An antibody Fv against a Zobellviridae coil-containing protein

The surface covered by the binder joined strands and loops, which offered exposed backbone and acidic side chains, to a helical stretch bearing both hydrophobic and basic residues. The target was a coil-containing protein from an unclassified Zobellviridae virus, and the sequence used may represent only one domain. All structures and binding effects described here were inferred by computation, and none was observed experimentally.

Target sequence: MATSKITMAHAQGISGYDANGVRFGVFHGQIVDLKKTPSGCNIILETGEKISMDMCFNRLGKILKDTRGQ

Starting heavy and light variable domains: VH: EVQLVQSGGDLVQPGGSLRLSCAVSGFTFSSYSMTWVRQAPGRGLEWVSLITTASVTYYADSVKGRFTISRDNSKNTLYLQMNSLRVEDTAVYYCARRLRLFSPRGNGGYWGQGTLVTVSS VL: DIQMTQSPSALSASVGDRVTITCQASQDILTFLNWYQQKPGKAPKLLIYDASKLETGVPSRFSGGGSGTDFTFTISSLQPEDIATYYCHQGVSAEETFGQGTKVELK

Here is the predicted structure of the unmutated complex.
């Protein structure tokens, strides 16, 4: 199984690969919820869509906060 | 200037229905998630509902199945349809723009002035 | 759901006193914590967002701190206009939650 990762982070959003190796890109403004899970966290979008990450909640949350609105 | 202008509060009997409105100006309404928050007399703030920019909805357990949040982006208006009202739904209801999780600096909290809903026989 | 517990529920203080209110989250919420002020008959007013950042126009006597599960809100020198109820709030979850409130009164 592919390990999730962030490949690009900038003021408007992030892109990378989810826990299943699927490419994604999201703007910070699309995110409605960040849910901690036993295996990492889920990014929940305004559409109800979910990006499953096997990255630690604190690490992902910090990346998102550090790259927002500069 | 940002304004959230509320209307629709009333005195209703238990089992009745009421529709609250929140007319928005001063920001791009369609770009923000919106919330309802209520406050029973002498009590604290209680989150009620959220609607996303894609009209995905979330509800507090205490109101699920009875309340429906909706939005009309062409009219810049947020609604709360309240059915099967109970005495414990008596509160001042506020509409608010949800703070974005990862918002740019300088974004303010914007709330309506509140509208009183009284459920009593 | 994420529960928010404030302490104390009420306090009395004199003008010029330092006032401290604490808030504890039932799970780690990083710095996704806000502080609101509410005066009787008025809508809540956002004072602090992201745990420690002052909202535009908020006096510098207000401050916030903490991360994870334990947060503090401080008024460095209480003014008469600061008499209000203060709420902590988390919005990291779609199901947002508020603390039960802390009423600040003049002694």
């Amino acid at each position: 199984m592919a390990t999730s990762k962030i490949t690009m982070a900038h003021a408007q959003g992030i892109s990378g690969y989810d826990a299943n190796g699927v490419r994604f890109g999201v703007f910070h403004g699309q995110i409605v919820d960040l849910k901690k899970t036993p295996s990492g966290c889920n990014i929940i979008l305004e559409t109800g869509e979910k990006i499953s990450m096997d990255m630690c909640f604190n690490r992902l949350g910090k990346i998102l906060k550090d790259t927002r609105g500069q | 200037e940002v304004q959230l202008v509320q209307s629709g509060g009333d005195l209703v009997q238990p089992g009745g229905s009421l529709r609250l409105s929140c007319a928005v100006s001063g920001f791009t309404f369609s770009s923000y998630s919106m919330t309802w928050v209520r406050q029973a007399p002498g009590r604290g703030l209680e989150w009620v509902s959220l609607i996303t920019t894609a009209s995905v909805t979330y509800y507090a357990d205490s109101v699920k199945g009875r309340f429906t949040i909706s939005r009309d982006n062409s009219k810049n208006t947020l609604y709360l349809q309240m059915n099967s009202l109970r005495v414990e739904d008596t509160a001042v209801y506020y509409c608010a723009r949800r703070l974005r999780l990862f918002s740019p600096r300088g974004n303010g909290g914007y709330w309506g002035q509140g509208t009183l809903v009284t459920v009593s026989s | 759901d994420i529960q928010m517990t404030q302490s104390p529920s009420a306090l009395s203080a004199s003008v010029g006193d330092r006032v401290t209110i604490t808030c504890q989250a039932s799970q780690d919420i990083l710095t996704f914590l806000n502080w609101y002020q509410q005066k009787p008959g008025k809508a809540p007013k956002l004072l602090i967002y992201d745990a420690s950042k002052l909202e535009t126009g908020v006096p510098s006597r207000f401050s916030g701190g903490g991360s994870g599960t334990d947060f503090t809100f401080t008024i460095s020198s209480l003014q008469p206009e600061d008499i209000a109820t203060y709420y902590c709030h988390q919005g990291v979850s779609a199901e947002e939650t508020f603390g039960q409130g802390t009423k600040v009164e003049l002694k």

Residues are numbered sequentially along each chain, without an antibody numbering scheme. Binder residues are labelled heavy or light. Each mutant was built on and compared with the reference, the best design up to that point.

The first mutant combined heavy Ala54 to Met with light Leu30 to Ile. The alanine, in CDR-H2, had rested on target Thr47, and the leucine, in CDR-L1, on target Asn58 and Gly61. This binder was predicted to outbind the starting design and became the reference. Met54 also reached target Glu46, while Ile30 extended its coverage to target Phe57, Lys62 and Lys65. Broader packing at either site may have outweighed the loss of a salt bridge between light Asp50 and target Arg68.

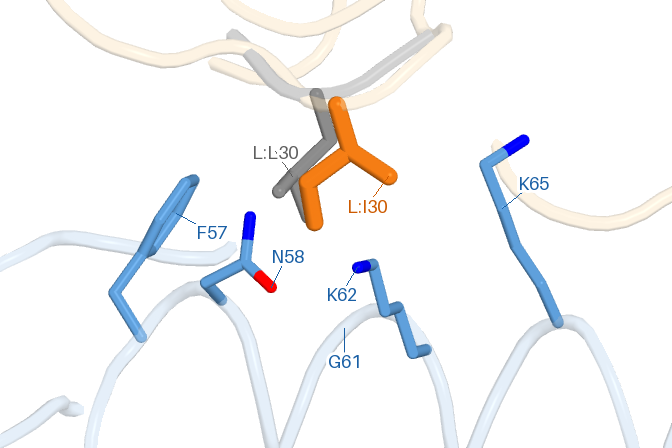
Light Leu30 to Ile near target Phe57, Asn58, Gly61, Lys62 and Lys65, with the old side chain gray, the new one orange and target residues blue. Here and below, any dashes link polar atoms that lie close in one sampled model; some don't hold up in repeat predictions, and the text doesn't count them.

Heavy Pro104 to Ser was paired with light Ser93 to Val. The proline, in CDR-H3, had packed against target Arg68, whereas the CDR-L3 serine only grazed target Asp33 and Lys35. The variant was predicted to associate much less readily than the reference, and no reliable complex emerged. Removing the proline may have loosened CDR-H3, or valine may have suited its charged neighbours poorly.

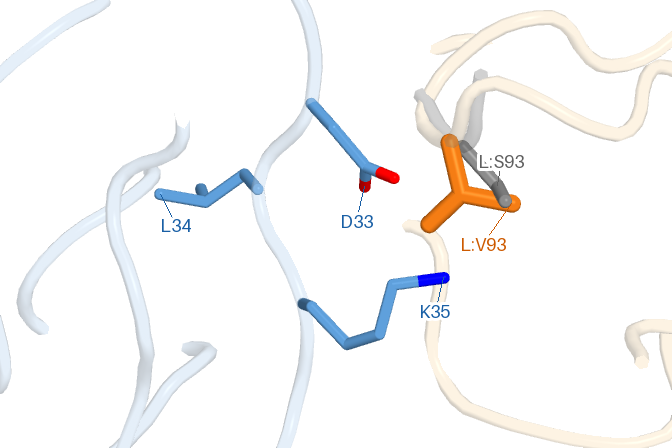
Light Ser93 to Val, overlaid on the reference pose, beside target Asp33, Leu34 and Lys35.

Heavy Val56 to Leu came with heavy Arg98 to Gln. Val56 had lain on target Thr47 and Gly48, while Arg98, in CDR-H3, packed against target Val32 and hydrogen-bonded to its backbone. Binding-wise, the modelled mutant was severely impaired, with no dependable placement on the target. The shorter glutamine might not reach that backbone, although leucine could also have fitted badly against the target's turn.

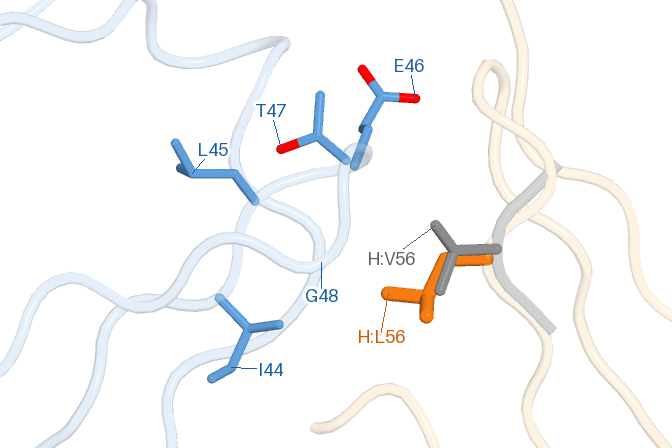
Heavy Val56 to Leu beside target Ile44 through Gly48.

Another mutant carried heavy Ser33 to Met and heavy Arg98 to Pro. The CDR-H1 serine had only brushed target Val32, the residue held by the arginine. This binder was predicted to underperform the reference by a wide margin, and its pose was uncertain. Proline cannot donate the arginine's hydrogen bond, and methionine may have crowded the same spot.

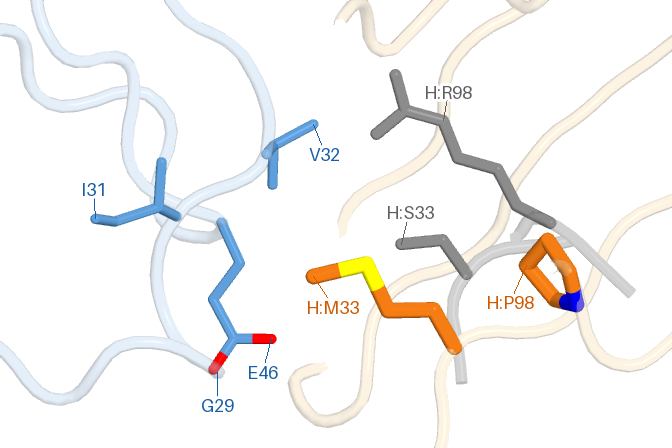
Heavy Ser33 to Met and Arg98 to Pro near target Ile31, Val32 and Glu46.

Heavy Pro104 to Ser was then combined with light Ile30 to Phe and light Ala94 to Pro. Pro104 had contacted target Arg68, Ile30 the target helix, and Ala94 target Asp33, through both packing and its own backbone hydrogen bond. Predicted association was far weaker than for the reference, with no trustworthy pose. Proline lacks a backbone NH and might have disrupted the bond to target Asp33, but an oversized ring at light 30 or a looser CDR-H3 was also plausible.

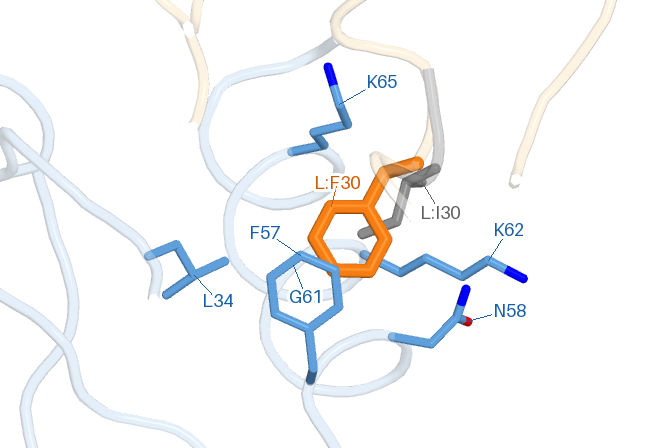
Light Ile30 to Phe, overlaid on the reference pose, near target Phe57, Asn58, Gly61 and Lys65.

Heavy Arg98 to Lys accompanied heavy Leu101 to Phe. These CDR-H3 residues had engaged adjacent strand positions, target Val32 and Asp33 respectively. Computed binding was heavily impaired, and the mutant found no convincing pose. Lysine retained the charge but not the flat guanidinium group, so hydrogen-bond geometry may have mattered. The bulkier phenylalanine could equally have been responsible.

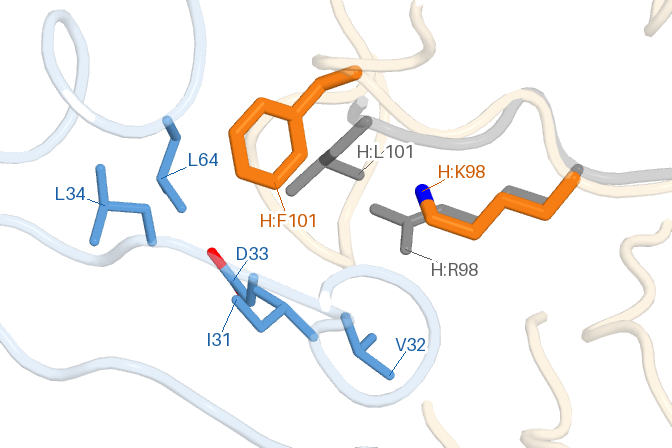
Heavy Leu101 to Phe and Arg98 to Lys near target Ile31, Val32, Asp33 and Leu34.

The next mutant brought together heavy Thr53 to Arg, light Gln27 to Glu and light Ser93 to Lys. Thr53 had packed on and hydrogen-bonded to target Glu46. Gln27 had only skimmed target Lys36 and Phe57, and Ser93 target Asp33 and Lys35. The binder was predicted to fall far below the reference and could not be placed reliably. Although each new charge had an opposite charge nearby, arginine may have been too long to replace threonine's close hydrogen bond, and Lys93 may have been repelled by target Lys35.

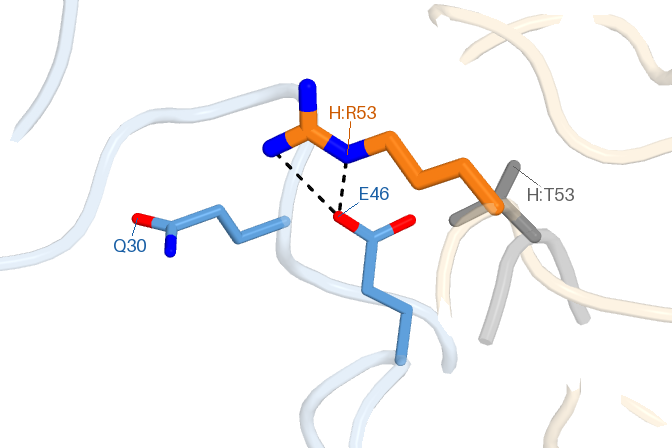
Heavy Thr53 to Arg beside target Gln30 and Glu46.

Heavy Thr52 to Ile was tested with heavy Arg98 to Trp. Both original residues had packed on target Val32, with Thr52 also contacting target Glu46 and bonding to its backbone, and Arg98 bonding to the backbone of Val32. The variant was expected to associate much less readily, and its placement was unresolved. Isoleucine removed a hydroxyl and tryptophan added rigid bulk, probably disturbing both bonds. Every replacement of Arg98 had fared badly, though none was tested alone.

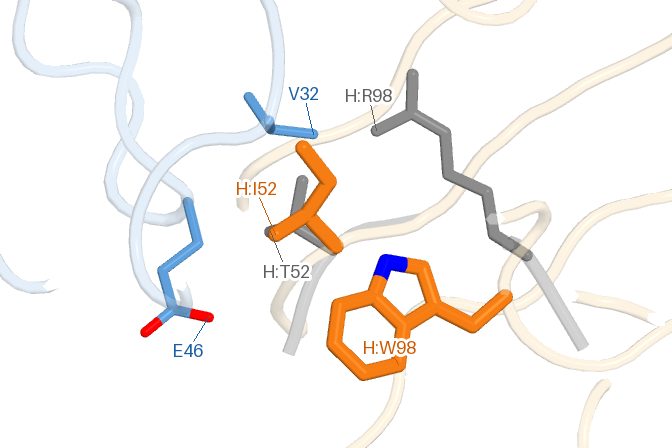
Heavy Thr52 to Ile and Arg98 to Trp, overlaid on the reference pose, near target Val32 and Glu46.

Heavy Arg105 to Val joined light Val92 to Leu and light Ala94 to Val. Arg105 had made no persistent target contact. Val92 had packed on target Phe57 and formed a backbone-to-backbone hydrogen bond with target Leu34, while Ala94 engaged target Asp33. Predicted binding improved, and all three mutations entered the reference. Leu92 kept the Phe57 contact without the backbone bond. Val94 retained its backbone bond to Asp33 and packed on target Val32, while light Glu95 formed a salt bridge with target Lys35, albeit close to the like charge of Asp33. Added hydrophobic packing from CDR-L3 may have helped, but no mutation was isolated.

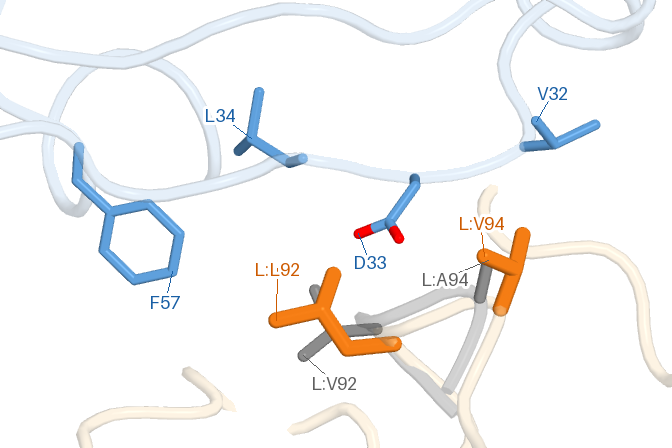
Light Val92 to Leu and Ala94 to Val near target Val32, Asp33, Leu34 and Phe57.

Light Ile30 to Lys was coupled with light Leu92 to Met. Both residues had packed on target Phe57, and Ile30 also on target Lys65. This binder was predicted to underperform the reference badly, with no credible pose. A positive charge beside the lysine-bearing helix was probably unwelcome, and flexible methionine may have supported Phe57 less well.

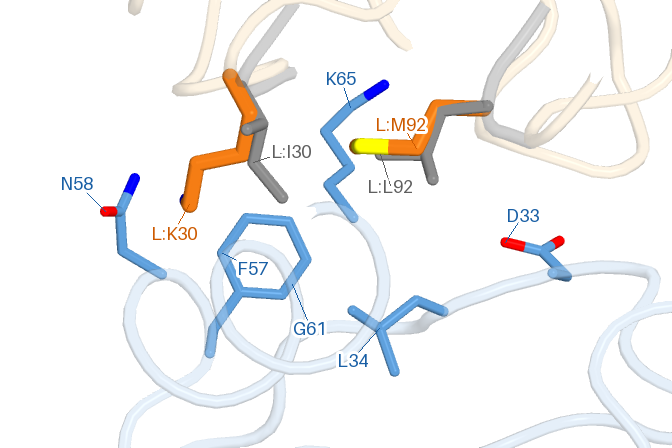
Light Ile30 to Lys and Leu92 to Met, overlaid on the reference pose, near target Leu34, Phe57 and Lys65.

Light Ile30 to Leu, Leu92 to Val and Val94 to Ala together restored the starting light chain. The outgoing residues had covered target Phe57, Lys65 and Val32, with Val94 also bonded to target Asp33. Modelled association was much poorer than for the reference, and no reliable pose was found. The smaller CDR-L3 side chains may have surrendered useful packing, but that did not explain the uncertain pose, since the same light chain had made defined contacts in the starting design.

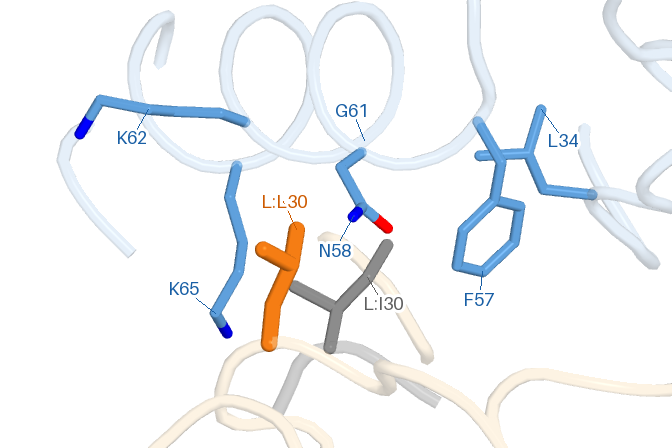
Light Ile30 to Leu near target Phe57, Asn58, Gly61 and Lys65.

Heavy Phe102 to Tyr was paired with light Ile30 to Leu. Phe102, in CDR-H3, had packed among target His28, Ile31, Leu64, Lys65 and Arg68, and Ile30 on target Phe57 and Lys65. Binding-wise, the prediction was a large impairment. Tyr102 kept His28, Ile31 and Leu64 but lost the two basic residues, while Leu30 lay on target Phe57, Asn58 and Gly61. The added hydroxyl may have been awkward in a site formed largely by hydrocarbon.

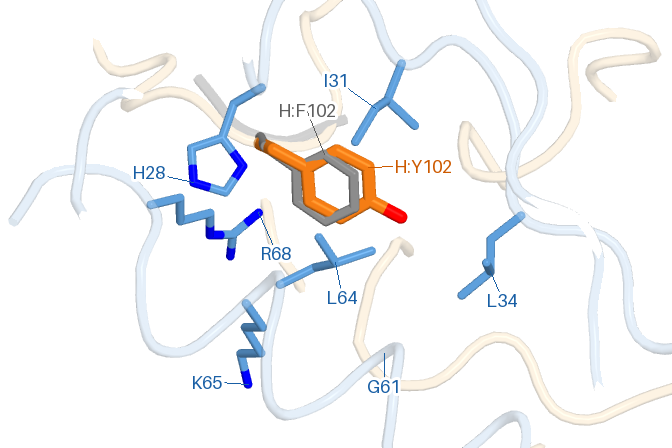
Heavy Phe102 to Tyr among target His28, Ile31, Leu64, Lys65 and Arg68.

Heavy Met54 to Ala came with light Asp28 to Glu and light Ile30 to Leu. Met54 had covered target Glu46 and Thr47, Asp28 had touched target Phe57 and hydrogen-bonded to target Asn58, and Ile30 had contacted Phe57 and target Lys65. The binder was predicted to outbind the reference and replaced it, undoing both mutations of the first mutant. Ala54 kept only Thr47, Glu28 packed on Phe57 and Asn58, and Leu30 on those two and target Gly61, while light Leu92 eased off Phe57. The longer glutamate may have fitted the helix better alongside leucine. Leu30 was evidently tolerable, pointing toward Tyr102 as the previous mutant's problem.

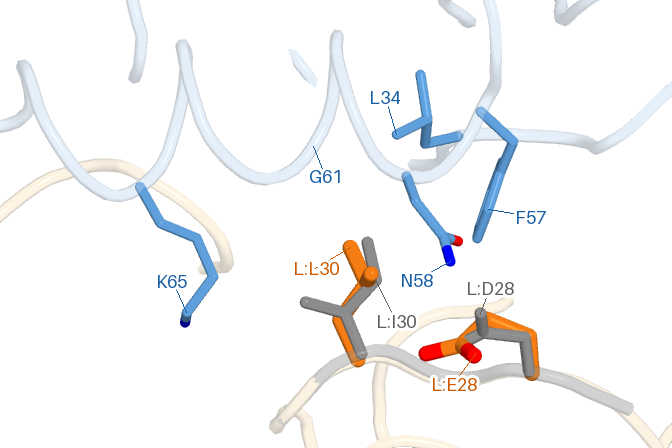
Light Ile30 to Leu and Asp28 to Glu near target Phe57, Asn58, Gly61 and Lys65.

Heavy Val56 to Ile, heavy Tyr58 to Leu and light Leu92 to Phe were introduced together. Val56 had rested on target Thr47 and Gly48. Tyr58 had only grazed target Ile44, and Leu92 target Val32 through Leu34 and Phe57. The variant was predicted to associate far less readily, without a dependable pose. Larger side chains at heavy 56 or light 92 may have lacked room, or Tyr58 may have supported CDR-H2.

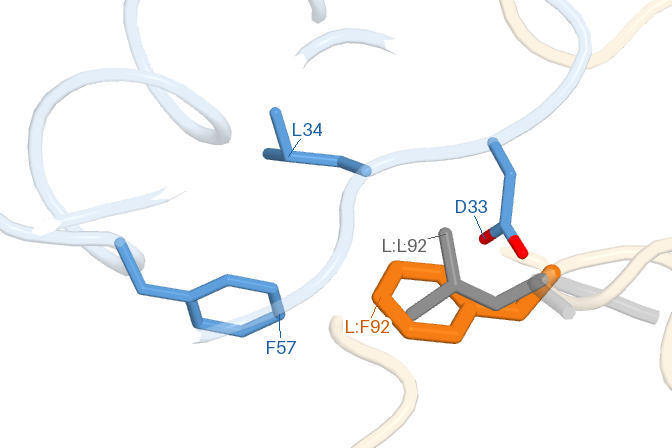
Light Leu92 to Phe beside target Asp33, Leu34 and Phe57.

Heavy Ser33 to Thr accompanied heavy Phe102 to Tyr. The serine had skimmed target Val32, and the phenylalanine had packed on target His28, Ile31, Leu64 and Lys65. Computed binding was strongly impaired. Yet Thr33 gained a hydrogen bond to target Glu46, and Tyr102 kept the same neighbours. The contacts did not explain the decline, though a cost of burying the tyrosine hydroxyl would fit.

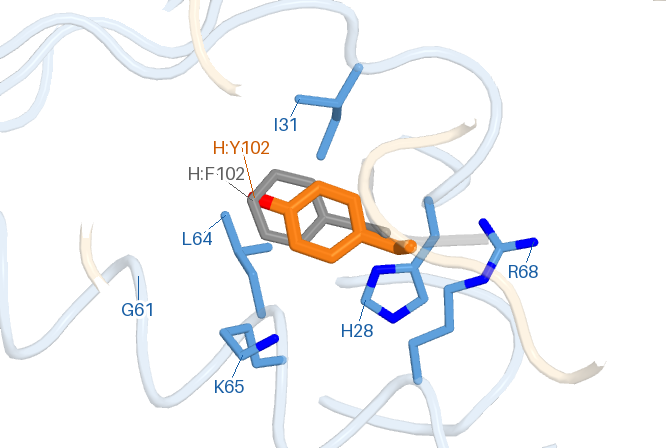
Heavy Phe102 to Tyr near target His28, Ile31, Leu64 and Lys65.

Heavy Phe102 to Leu was combined with light Glu28 to Asp and light Leu92 to Val. Phe102 had occupied the same site, Glu28 had packed on target Phe57 and Asn58, and Leu92 had made only glancing contacts. This binder was predicted to underperform the reference substantially. Leu102 exchanged target Lys65 for Arg68, Asp28 hydrogen-bonded to Asn58, and Val92 regained Phe57 and the backbone bond to target Leu34. Heavy Ser33 and Thr53 also gained bonds to target Glu46, while heavy Leu101 left target Val32. The extra hydrogen bonds apparently could not compensate, perhaps because leucine filled the aromatic ring's space poorly.

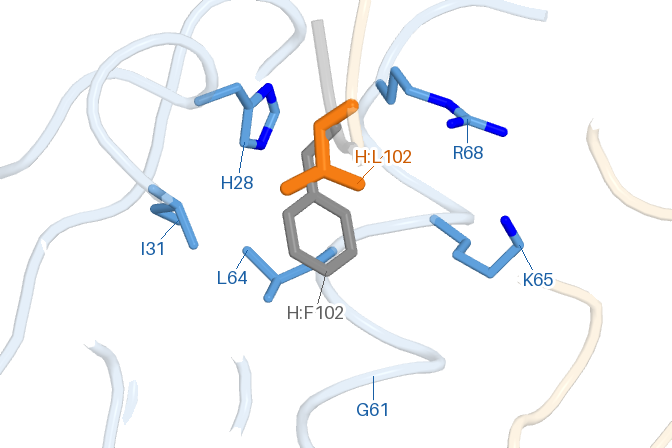
Heavy Phe102 to Leu among target His28, Ile31, Leu64, Lys65 and Arg68.

Heavy Phe102 to Tyr was also tried with heavy Pro104 to Ser. Phe102 had lain against target His28, Ile31, Leu64 and Lys65, and Pro104 against target Gly69. Predicted association was far weaker than for the reference. Tyr102 packed only on target His28 and Arg68, and Ser104 scarcely reached Gly69. A more flexible loop may have let the polar ring slip off the hydrophobic patch.

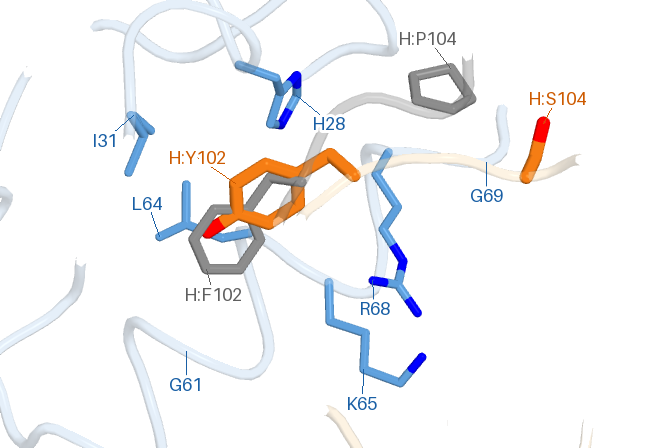
Heavy Phe102 to Tyr and Pro104 to Ser near target His28, Ile31, Leu64, Arg68 and Gly69.

Light Phe32 to Pro was paired with light Glu95 to Leu. Phe32 had packed on target Lys65, while Glu95 had formed a salt bridge with target Lys35 and sat close to target Asp33. Binding-wise, the mutant was predicted to be improved, and it became the reference. Neither new residue made lasting target contact. Light Glu28 gained a hydrogen bond to target Asn58 but left Phe57, and heavy Phe102 lost target His28 and Ile31. Heavy Arg100 and light Lys53 approached like charges at target Arg68 and Lys65, respectively. Relief of repulsion from Asp33 or a reshaped CDR-L1 may have helped, but the contacts offered no clear explanation.

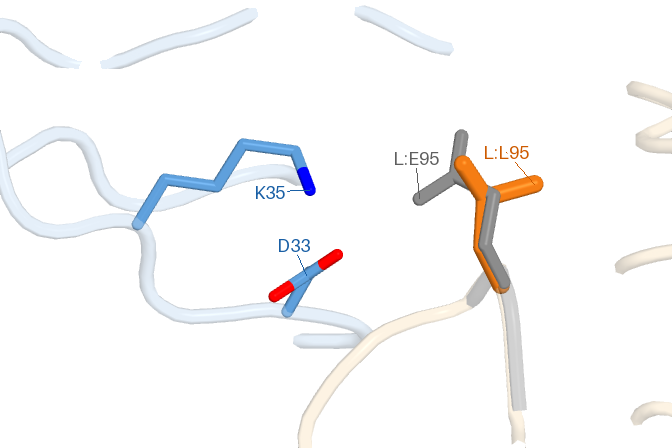
Light Glu95 to Leu beside target Asp33 and Lys35.

That mutant was the best design overall, with a confidently modelled interface and predicted binding far better than the starting design's. It retained heavy Arg105 to Val and light Asp28 to Glu, Phe32 to Pro, Val92 to Leu, Ala94 to Val and Glu95 to Leu.

Final sequences: VH: EVQLVQSGGDLVQPGGSLRLSCAVSGFTFSSYSMTWVRQAPGRGLEWVSLITTASVTYYADSVKGRFTISRDNSKNTLYLQMNSLRVEDTAVYYCARRLRLFSPVGNGGYWGQGTLVTVSS VL: DIQMTQSPSALSASVGDRVTITCQASQEILTPLNWYQQKPGKAPKLLIYDASKLETGVPSRFSGGGSGTDFTFTISSLQPEDIATYYCHQGLSVLETFGQGTKVELK

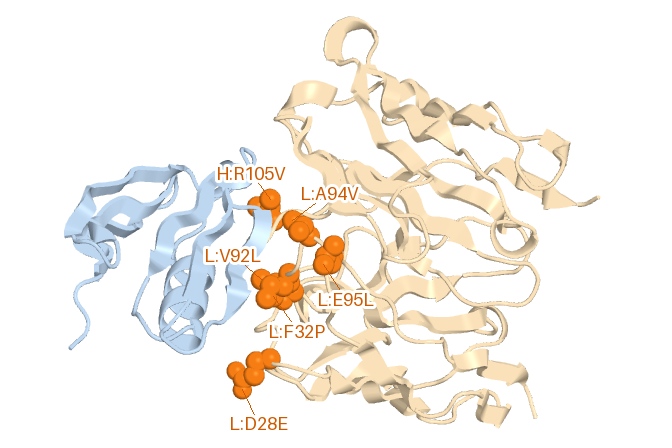
The whole final complex, with the target pale blue, the binder pale orange and side chains differing from the start as orange spheres.

The predictions favored a binder that held the target's strand and adjoining loop through close hydrogen bonds: heavy Arg98 to the backbone of target Val32, heavy Thr52 and Thr53 to target Glu46, and the backbone of light Val94 to target Asp33. Aliphatic residues supplied the surrounding packing, with heavy Leu101 and light Val94 on target Val32, and compact heavy Ala54 and Val56 on target Thr47.

Along the target helix, they favored phenylalanine at heavy 102 against Leu64 and Lys65, with heavy Pro104 covering the loop beyond. Target Phe57 and Asn58 suited leucine or isoleucine at light 30, with leucine at light 92 and glutamate at light 28 alongside. Light Asp50 supplied a countercharge to target Lys65, whereas the salt bridge to target Lys35 appeared dispensable.

The predictions disfavored mutants that replaced heavy Arg98, Phe102 or Pro104, even conservatively, enlarged heavy Val56, placed aromatic rings at light 30 or 92, or added lysine near the target's own lysines. Every mutant carried several mutations, so these preferences remained inferences from combinations.